# Fitting a nanobody to an MGMT family protein

How do you cover a greasy surface that has charges scattered through it? That is the problem at this site on an MGMT family protein from the DPANN group, where leucine and methionine lie beside arginine and glutamate. Burying the nonpolar groups generally pays, while taking water away from a charge is costly unless a polar partner replaces it.

Target sequence: MAFNEKIWELCKKIPRGRVMTYKLLAEAAGTKAYRAVGNAMNKNPNGLLVCGYGKDMVPCHRVVDSSGHLRGFAHGLNAKARLLRMEGIGIKEDRVVNFKMVTYRFTRKLRKK

Starting nanobody: QVQLVESGGGLVQAGGSLRLSCAASGFTSSLNIYAWYRQAPGKQRELVAAIIGDIITYYADFVKGRFTISRGNAKNTVYLQMNSLSVEDTAVYYCATIVGLPNGPYETYWGQGTQVTVSS

Computed backbone of the complex, before any changes:
């Protein structure tokens, strides 16, 4: 599986109402190439606006930086903030409200069992 | 029951204009994204334009300023004004809405499509 496709498949698993960081997504993919993960998000061919909701949709709007700030989005930061608010995530001054509470992490416990 | 009905398609000469309409019913309290997509024979469906929260618009690169998405004031109606049409714009055009319900899943509702044919 190519690098971008691996990142997109992991991104699909971020549930509605939660966010993940570029760093957490990179770690889940077994890499420290955080810039490459950011590039993969920018090249996402199946964003919510592009393909609508469905099994192929890659929710790149749910990926933020490690401090909870919105960094970039193919359709602009205003659109990113609006999409996150529609999902019940508070946004104030380009920052996720209650960031720690809404941050999603893949379950490492399942892998260590 | 969410229903979307497109109208305004048809045959037009190159350089001409069409205005597509999409009437939505069955919506009560959801925040909505409205979008127009198109699908030409043998090609994948592609996003043309979207309007998010009645304010934020997005256009695909191929639109190049020729199309305008808008909302009707008193209705759940979405328009696509298409100007300077060329043969490459020939496709079935679909209206869609993406609805995010509180505590529920997203759903995407599609209209049946309206044919736009641009003759040279």
């Amino acid at each position: 599986m190519a690098f971008n496709e691996k990142i997109w498949e992991l991104c699909k698993k971020i549930p509605r109402g939660r966010v993940m960081t570029y760093k957490l997504l990179a770690e889940a993919a077994g890499t420290k190439a955080y810039r490459a993960v950011g590039n993969a998000m920018n090249k996402n061919p199946n964003g919510l606006l592009v393909c609508g909701y469905g099994k192929d949709m890659v929710p790149c709007h749910r990926v933020v930086d490690s401090s909870g700030h919105l960094r970039g989005f193919a359709h602009g930061l205003n659109a990113k903030a609006r999409l996150l608010r529609m999902e019940g995530i508070g946004i104030k001054e380009d920052r996720v409200v209650n960031f720690k509470m809404v941050t999603y992490r893949f379950t490492r416990k399942l892998r260590k069992k | 029951q969410v229903q979307l009905v497109e109208s305004g398609g048809g045959l037009v000469q190159a350089g001409g204009s069409l205005r597509l309409s999409c009437a939505a019913s069955g919506f009560t309290s959801s925040l909505n994204i409205y979008a127009w997509y198109r699908q030409a024979p043998g090609k994948q469906r592609e996003l043309v334009a979207a309007i998010i929260g009645d304010i934020i618009t997005y256009y695909a690169d191929f639109v190049k300023g020729r199309f305008t998405i808008s909302r009707g004031n008193a209705k759940n109606t979405v328009y696509l004004q298409m100007n300077s049409l060329s043969v490459e714009d020939t496709a079935v055009y679909y209206c869609a809405t993406i609805v995010g319900l509180p505590n529920g899943p997203y759903e995407t509702y599609w209209g049946q499509g309206t044919q736009v044919t641009v003759s040279s």

All structures and effects on binding here come from computation, not measurement. Residues are numbered sequentially along each chain, without an antibody numbering scheme. Each mutant is built on, and compared with, the best design so far, called the baseline.

## 1. Y58F

Q: What does removing a hydroxyl from the nanobody's CDR2 loop with Y58F do?

A: Predicted binding is about the same. Neither version settles reliably on the target, so there are no contacts to compare, and Y58 stays.

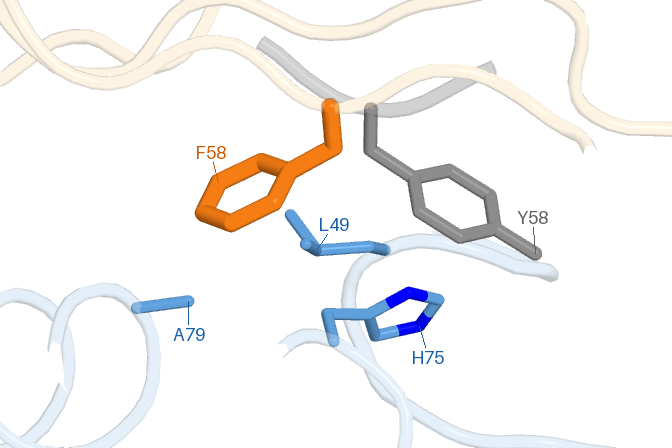
Y58F with target L49, H75 and A79, showing the old side chain in gray, the new in orange and target residues in blue. Throughout, dashed lines are the polar contacts of just the one model drawn; the text goes by what most predictions agree on, which may be fewer bonds.

## 2. N32D and I52L

Q: How does N32D in CDR1 fare together with I52L in CDR2?

A: The modelled interaction gets stronger, and this mutant becomes the baseline. The nanobody now has a well-defined placement. Its D32 forms a salt bridge with target R82 and rests against M86, while its L52 meets target A79, R82 and L83. Charge pairing and nonpolar fit may both help, but this mutant cannot separate them.

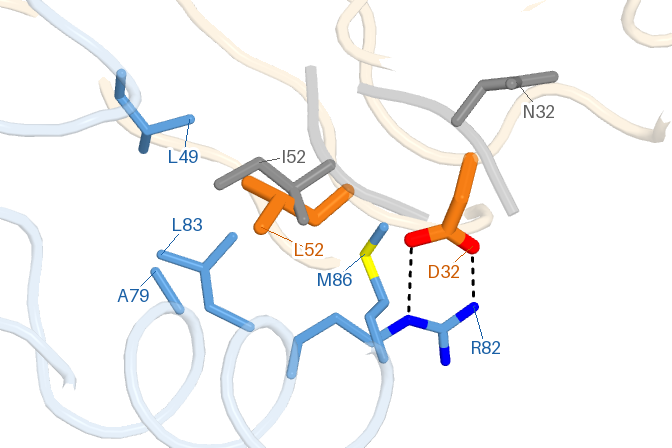
N32D and I52L with target L49, A79, R82, L83 and M86.

## 3. L52Y and Y106F

Q: What happens when L52Y is paired with Y106F in CDR3?

A: The pair is predicted to impair binding severely and is dropped. In the baseline, L52 sits against a target helix, and Y106 contacts target R16, L48, Y53 and E87, hydrogen bonding to the glutamate. The mutant has no dependable placement. Crowding at 52 or the missing hydroxyl at 106 could be responsible.

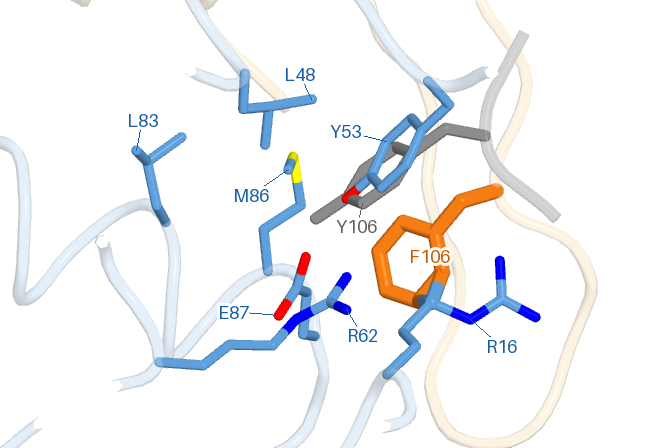
Y106F with target R16, L48, Y53, R62, L83, M86 and E87.

## 4. T108W

Q: What does a large aromatic in CDR3, T108W, bring?

A: It is computed to be highly unfavorable, so T108 remains. The threonine lies against target G52 and hydrogen bonds to the backbone of Y53. With tryptophan the binding mode becomes uncertain, perhaps because the ring cannot fit so close to the target's main chain.

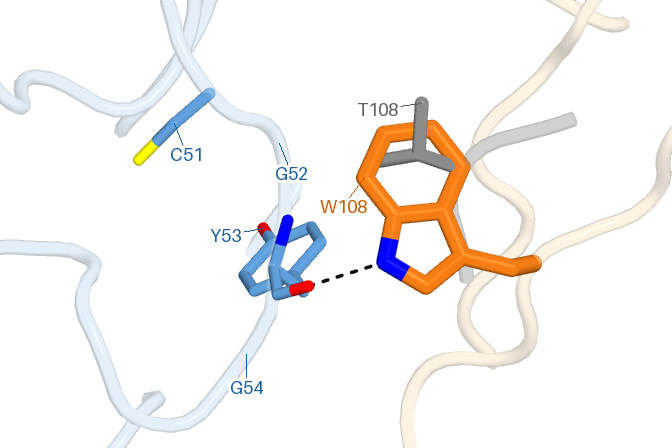
T108W with target C51, G52, Y53 and G54.

## 5. D32S

Q: How does the interface respond to a small, neutral residue, D32S?

A: The modelled interaction gets weaker, and D32 is kept. Serine only grazes target R82, giving up the salt bridge and the M86 contact. Nanobody S30 gains a backbone hydrogen bond to R82, but I56 loses its contact there and L101 its bond to target R16. The negative charge appears to matter.

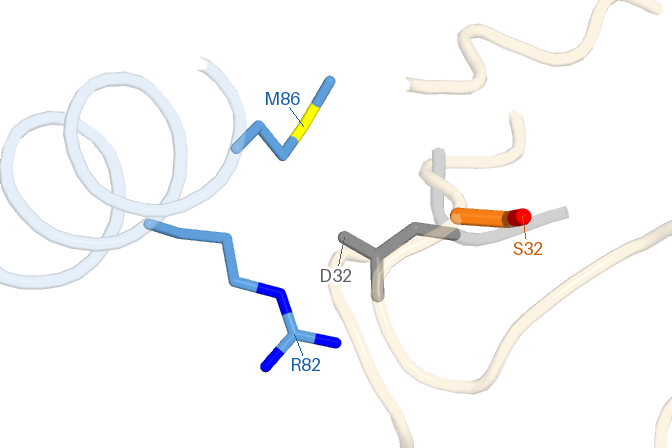
D32S with target R82 and M86.

## 6. I98L and G104K

Q: What comes of combining I98L and G104K in CDR3?

A: Computed binding hardly moves, and the baseline stands. Residue 98 keeps target L48 and trades L49 for Y53 and M86, while residue 104 loses its backbone hydrogen bond to target R16. Nanobody I56, P105 and Y106 also shed some packing. The gains may offset the losses.

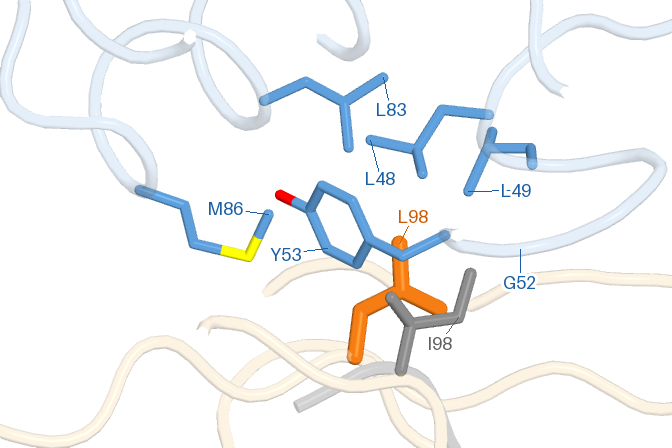
I98L with target L48, L49, G52, Y53, L83 and M86.

## 7. D32F and P102W

Q: What about adding aromatics to CDR1 and CDR3 with D32F and P102W?

A: The modelled interaction gets much weaker, and neither change is kept. No convincing complex emerges. Phenylalanine cannot reproduce the salt bridge to target R82, and tryptophan adds bulk where proline only brushes target R16. Either could contribute.

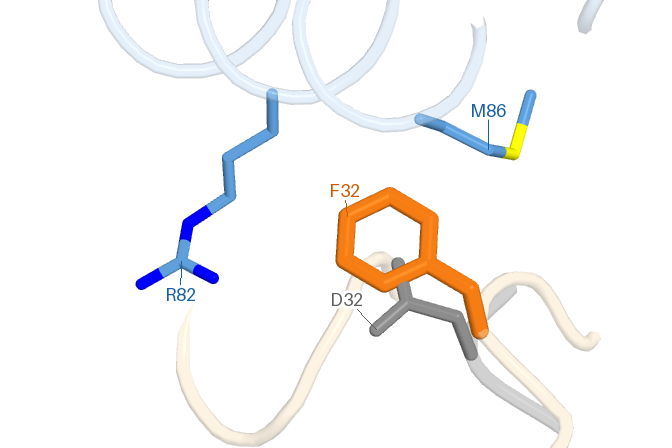
D32F with target R82 and M86.

## 8. I98T

Q: How does I98T, smaller and more polar, compare?

A: It is predicted to impair binding, so I98 stays. Threonine touches target Y53 in place of L48 and L49, a leucine pair that probably prefers a hydrocarbon partner. Nanobody L101 and G104 lose their backbone hydrogen bonds to target R16, although Y106 gains one, and nanobody P105 leaves Y53.

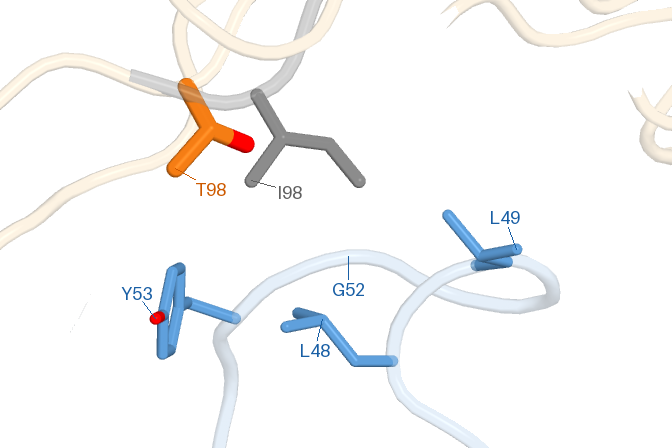
I98T with target L48, L49, G52 and Y53.

## 9. L52M

Q: What does exchanging one nonpolar residue for another, L52M, do?

A: The swap is computed to be unfavorable, and L52 is retained. Both side chains meet target A79, R82 and L83, so the contacts do not explain the difference.

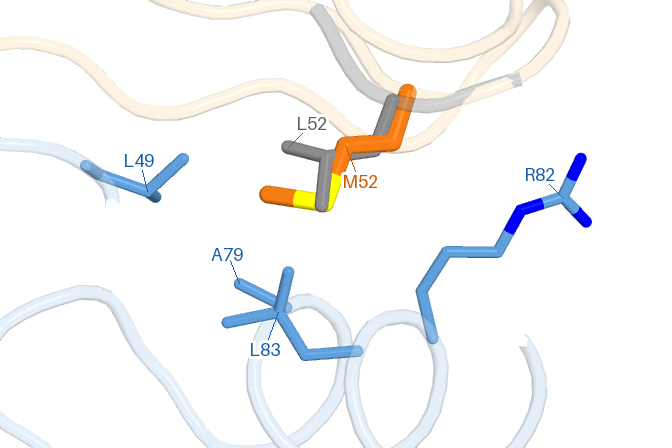
L52M with target L49, A79, R82 and L83.

## 10. G104P and Y106V

Q: How does CDR3 take G104P with Y106V?

A: Predicted binding is essentially level, leaving the baseline in place. Proline loses glycine's backbone bond to target R16. Valine keeps target R16 and Y53 but gives up L48 and E87, including the hydrogen bond. Nanobody P105 also lets go of Y53, while I98 picks up target Y53 and M86, which may compensate.

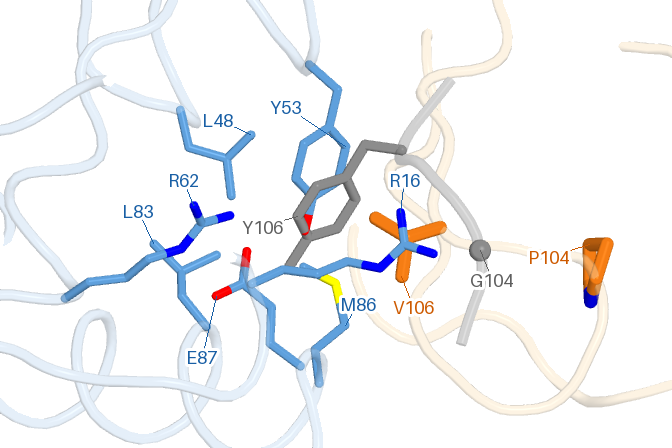
G104P and Y106V with target R16, L48, Y53, R62, L83, M86 and E87.

## 11. G100E

Q: What follows from placing an acid in CDR3 with G100E?

A: Binding is predicted to suffer greatly, and the change is discarded. Glycine makes only glancing contact with target R16, and the glutamate mutant cannot be placed with confidence. An acid might pair with that arginine, but repulsion from target E87 or the cost of burying a charge may dominate.

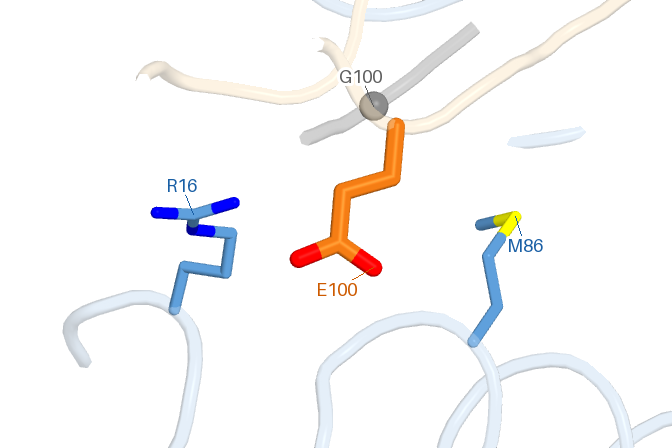
G100E with target R16 and M86.

## 12. L101R

Q: What does a positive charge next door, L101R, do?

A: It is computed to be neutral in effect, so L101 stays. Both residues hydrogen bond to target R16 through the backbone, which may be why the side chain matters little.

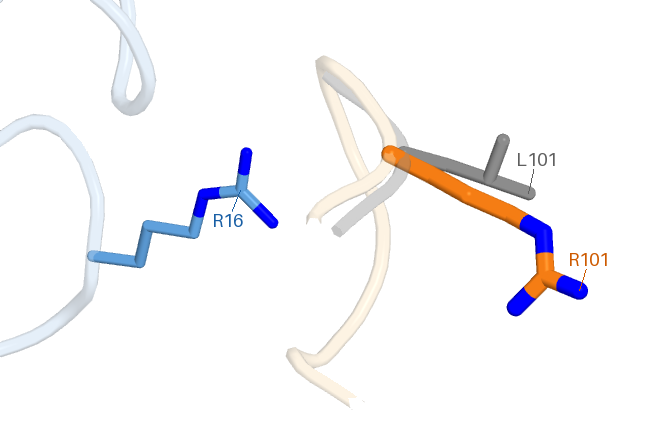
L101R with target R16.

## 13. D32W

Q: How does tryptophan fare in CDR1, as D32W?

A: The modelled interaction gets far weaker, and D32 remains. Its salt bridge to target R82 and packing against M86 give way to an ill-defined complex. Taken with serine, this suggests that losing the charge hurts and added bulk makes it worse.

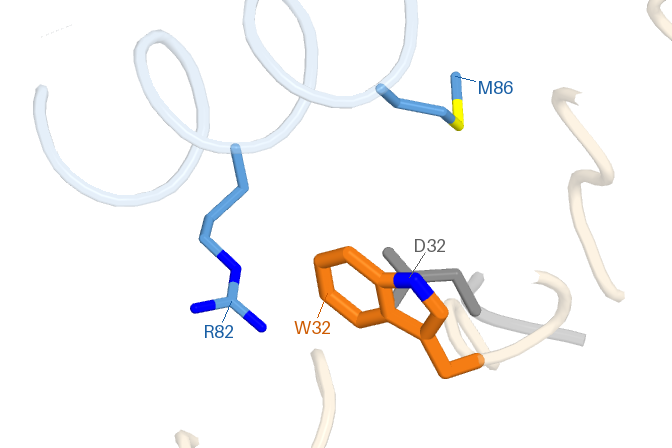
D32W with target R82 and M86.

## 14. G104K

Q: What does G104K do by itself?

A: Expected binding is much the same, and the baseline holds. Here lysine preserves the backbone hydrogen bond to target R16, so lysine alone does not account for its loss in mutant 6.

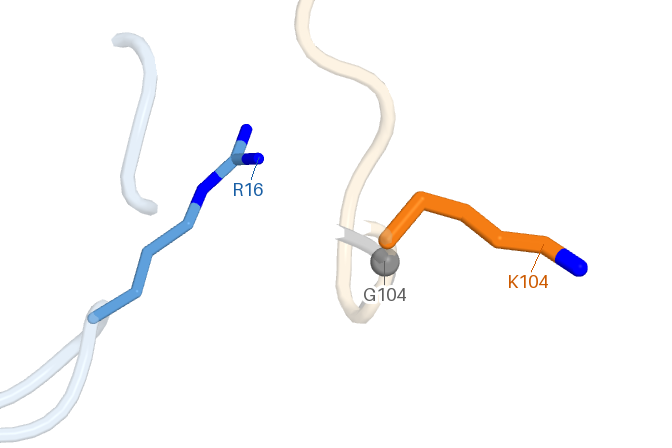
G104K with target R16.

## 15. Y106W

Q: What is the effect of a larger ring, Y106W?

A: It is predicted to improve binding and joins the baseline. Tryptophan keeps target L48, Y53 and E87, still hydrogen bonds to E87, and exchanges R16 for M86. The indole probably covers more nonpolar surface while its NH serves the glutamate.

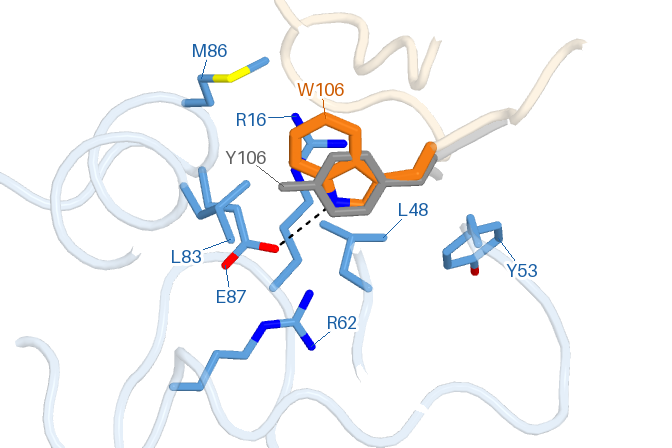
Y106W with target R16, L48, Y53, R62, L83, M86 and E87.

## 16. G100L

Q: With W106 in place, what does G100L do?

A: The modelled interaction gets much stronger, and the change is carried forward. Where glycine just skims target R16, leucine nestles against R16, M86 and E87. It plausibly fills a gap lined by methionine and the carbon stems of the charged residues. The contrast with glutamate, tested alongside Y106, suggests a preference for nonpolar bulk.

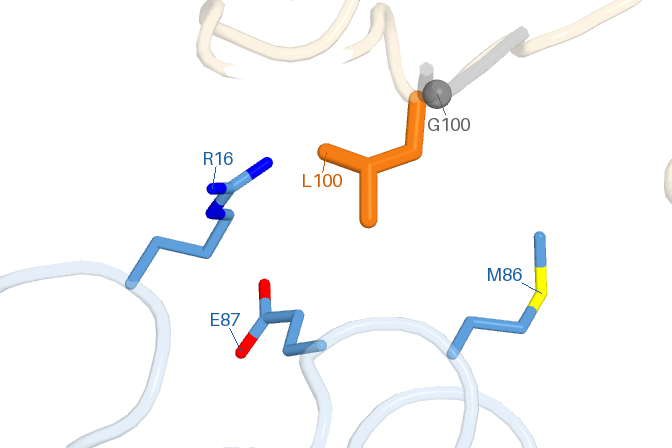
G100L with target R16, M86 and E87.

## What this target wants

The best design carries N32D, I52L, G100L and Y106W. It has a confidently modelled interface and is predicted to bind far better than the start.

Final nanobody: QVQLVESGGGLVQAGGSLRLSCAASGFTSSLDIYAWYRQAPGKQRELVAAILGDIITYYADFVKGRFTISRGNAKNTVYLQMNSLSVEDTAVYYCATIVLLPNGPWETYWGQGTQVTVSS

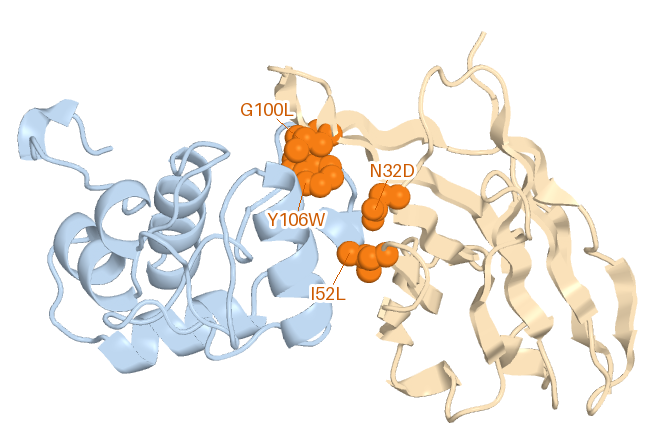
The whole final complex, with the target pale blue, the nanobody pale orange and side chains that differ from the start as orange spheres.

The predictions favor a small acid at nanobody position 32 to pair with target R82, and leucine at 52 against target A79, R82 and L83. In CDR3 they favor isoleucine or leucine at 98 beside target L48, leucine at 100 among target R16, M86 and E87, and tryptophan at 106 to combine broad packing with a hydrogen bond to E87. Compact, polar T108 suits the target backbone at G52 and Y53.

Other nanobody residues round out the modelled interface. Framework Y37 and L47 meet target L49, I33 touches target M86, and I56 and Y58 cover the target's stretch from H75 to R82. Nanobody positions 101 and 104 make backbone bonds and tolerate the replacements tried.

The predictions argue against serine or aromatics at 32, methionine and possibly tyrosine at 52, threonine at 98, glutamate at 100 and tryptophan at 108. A nearby arginine does not always call for an acid: the favored design meets target R82 with a charge, but target R16 with backbone hydrogen bonds and nonpolar packing.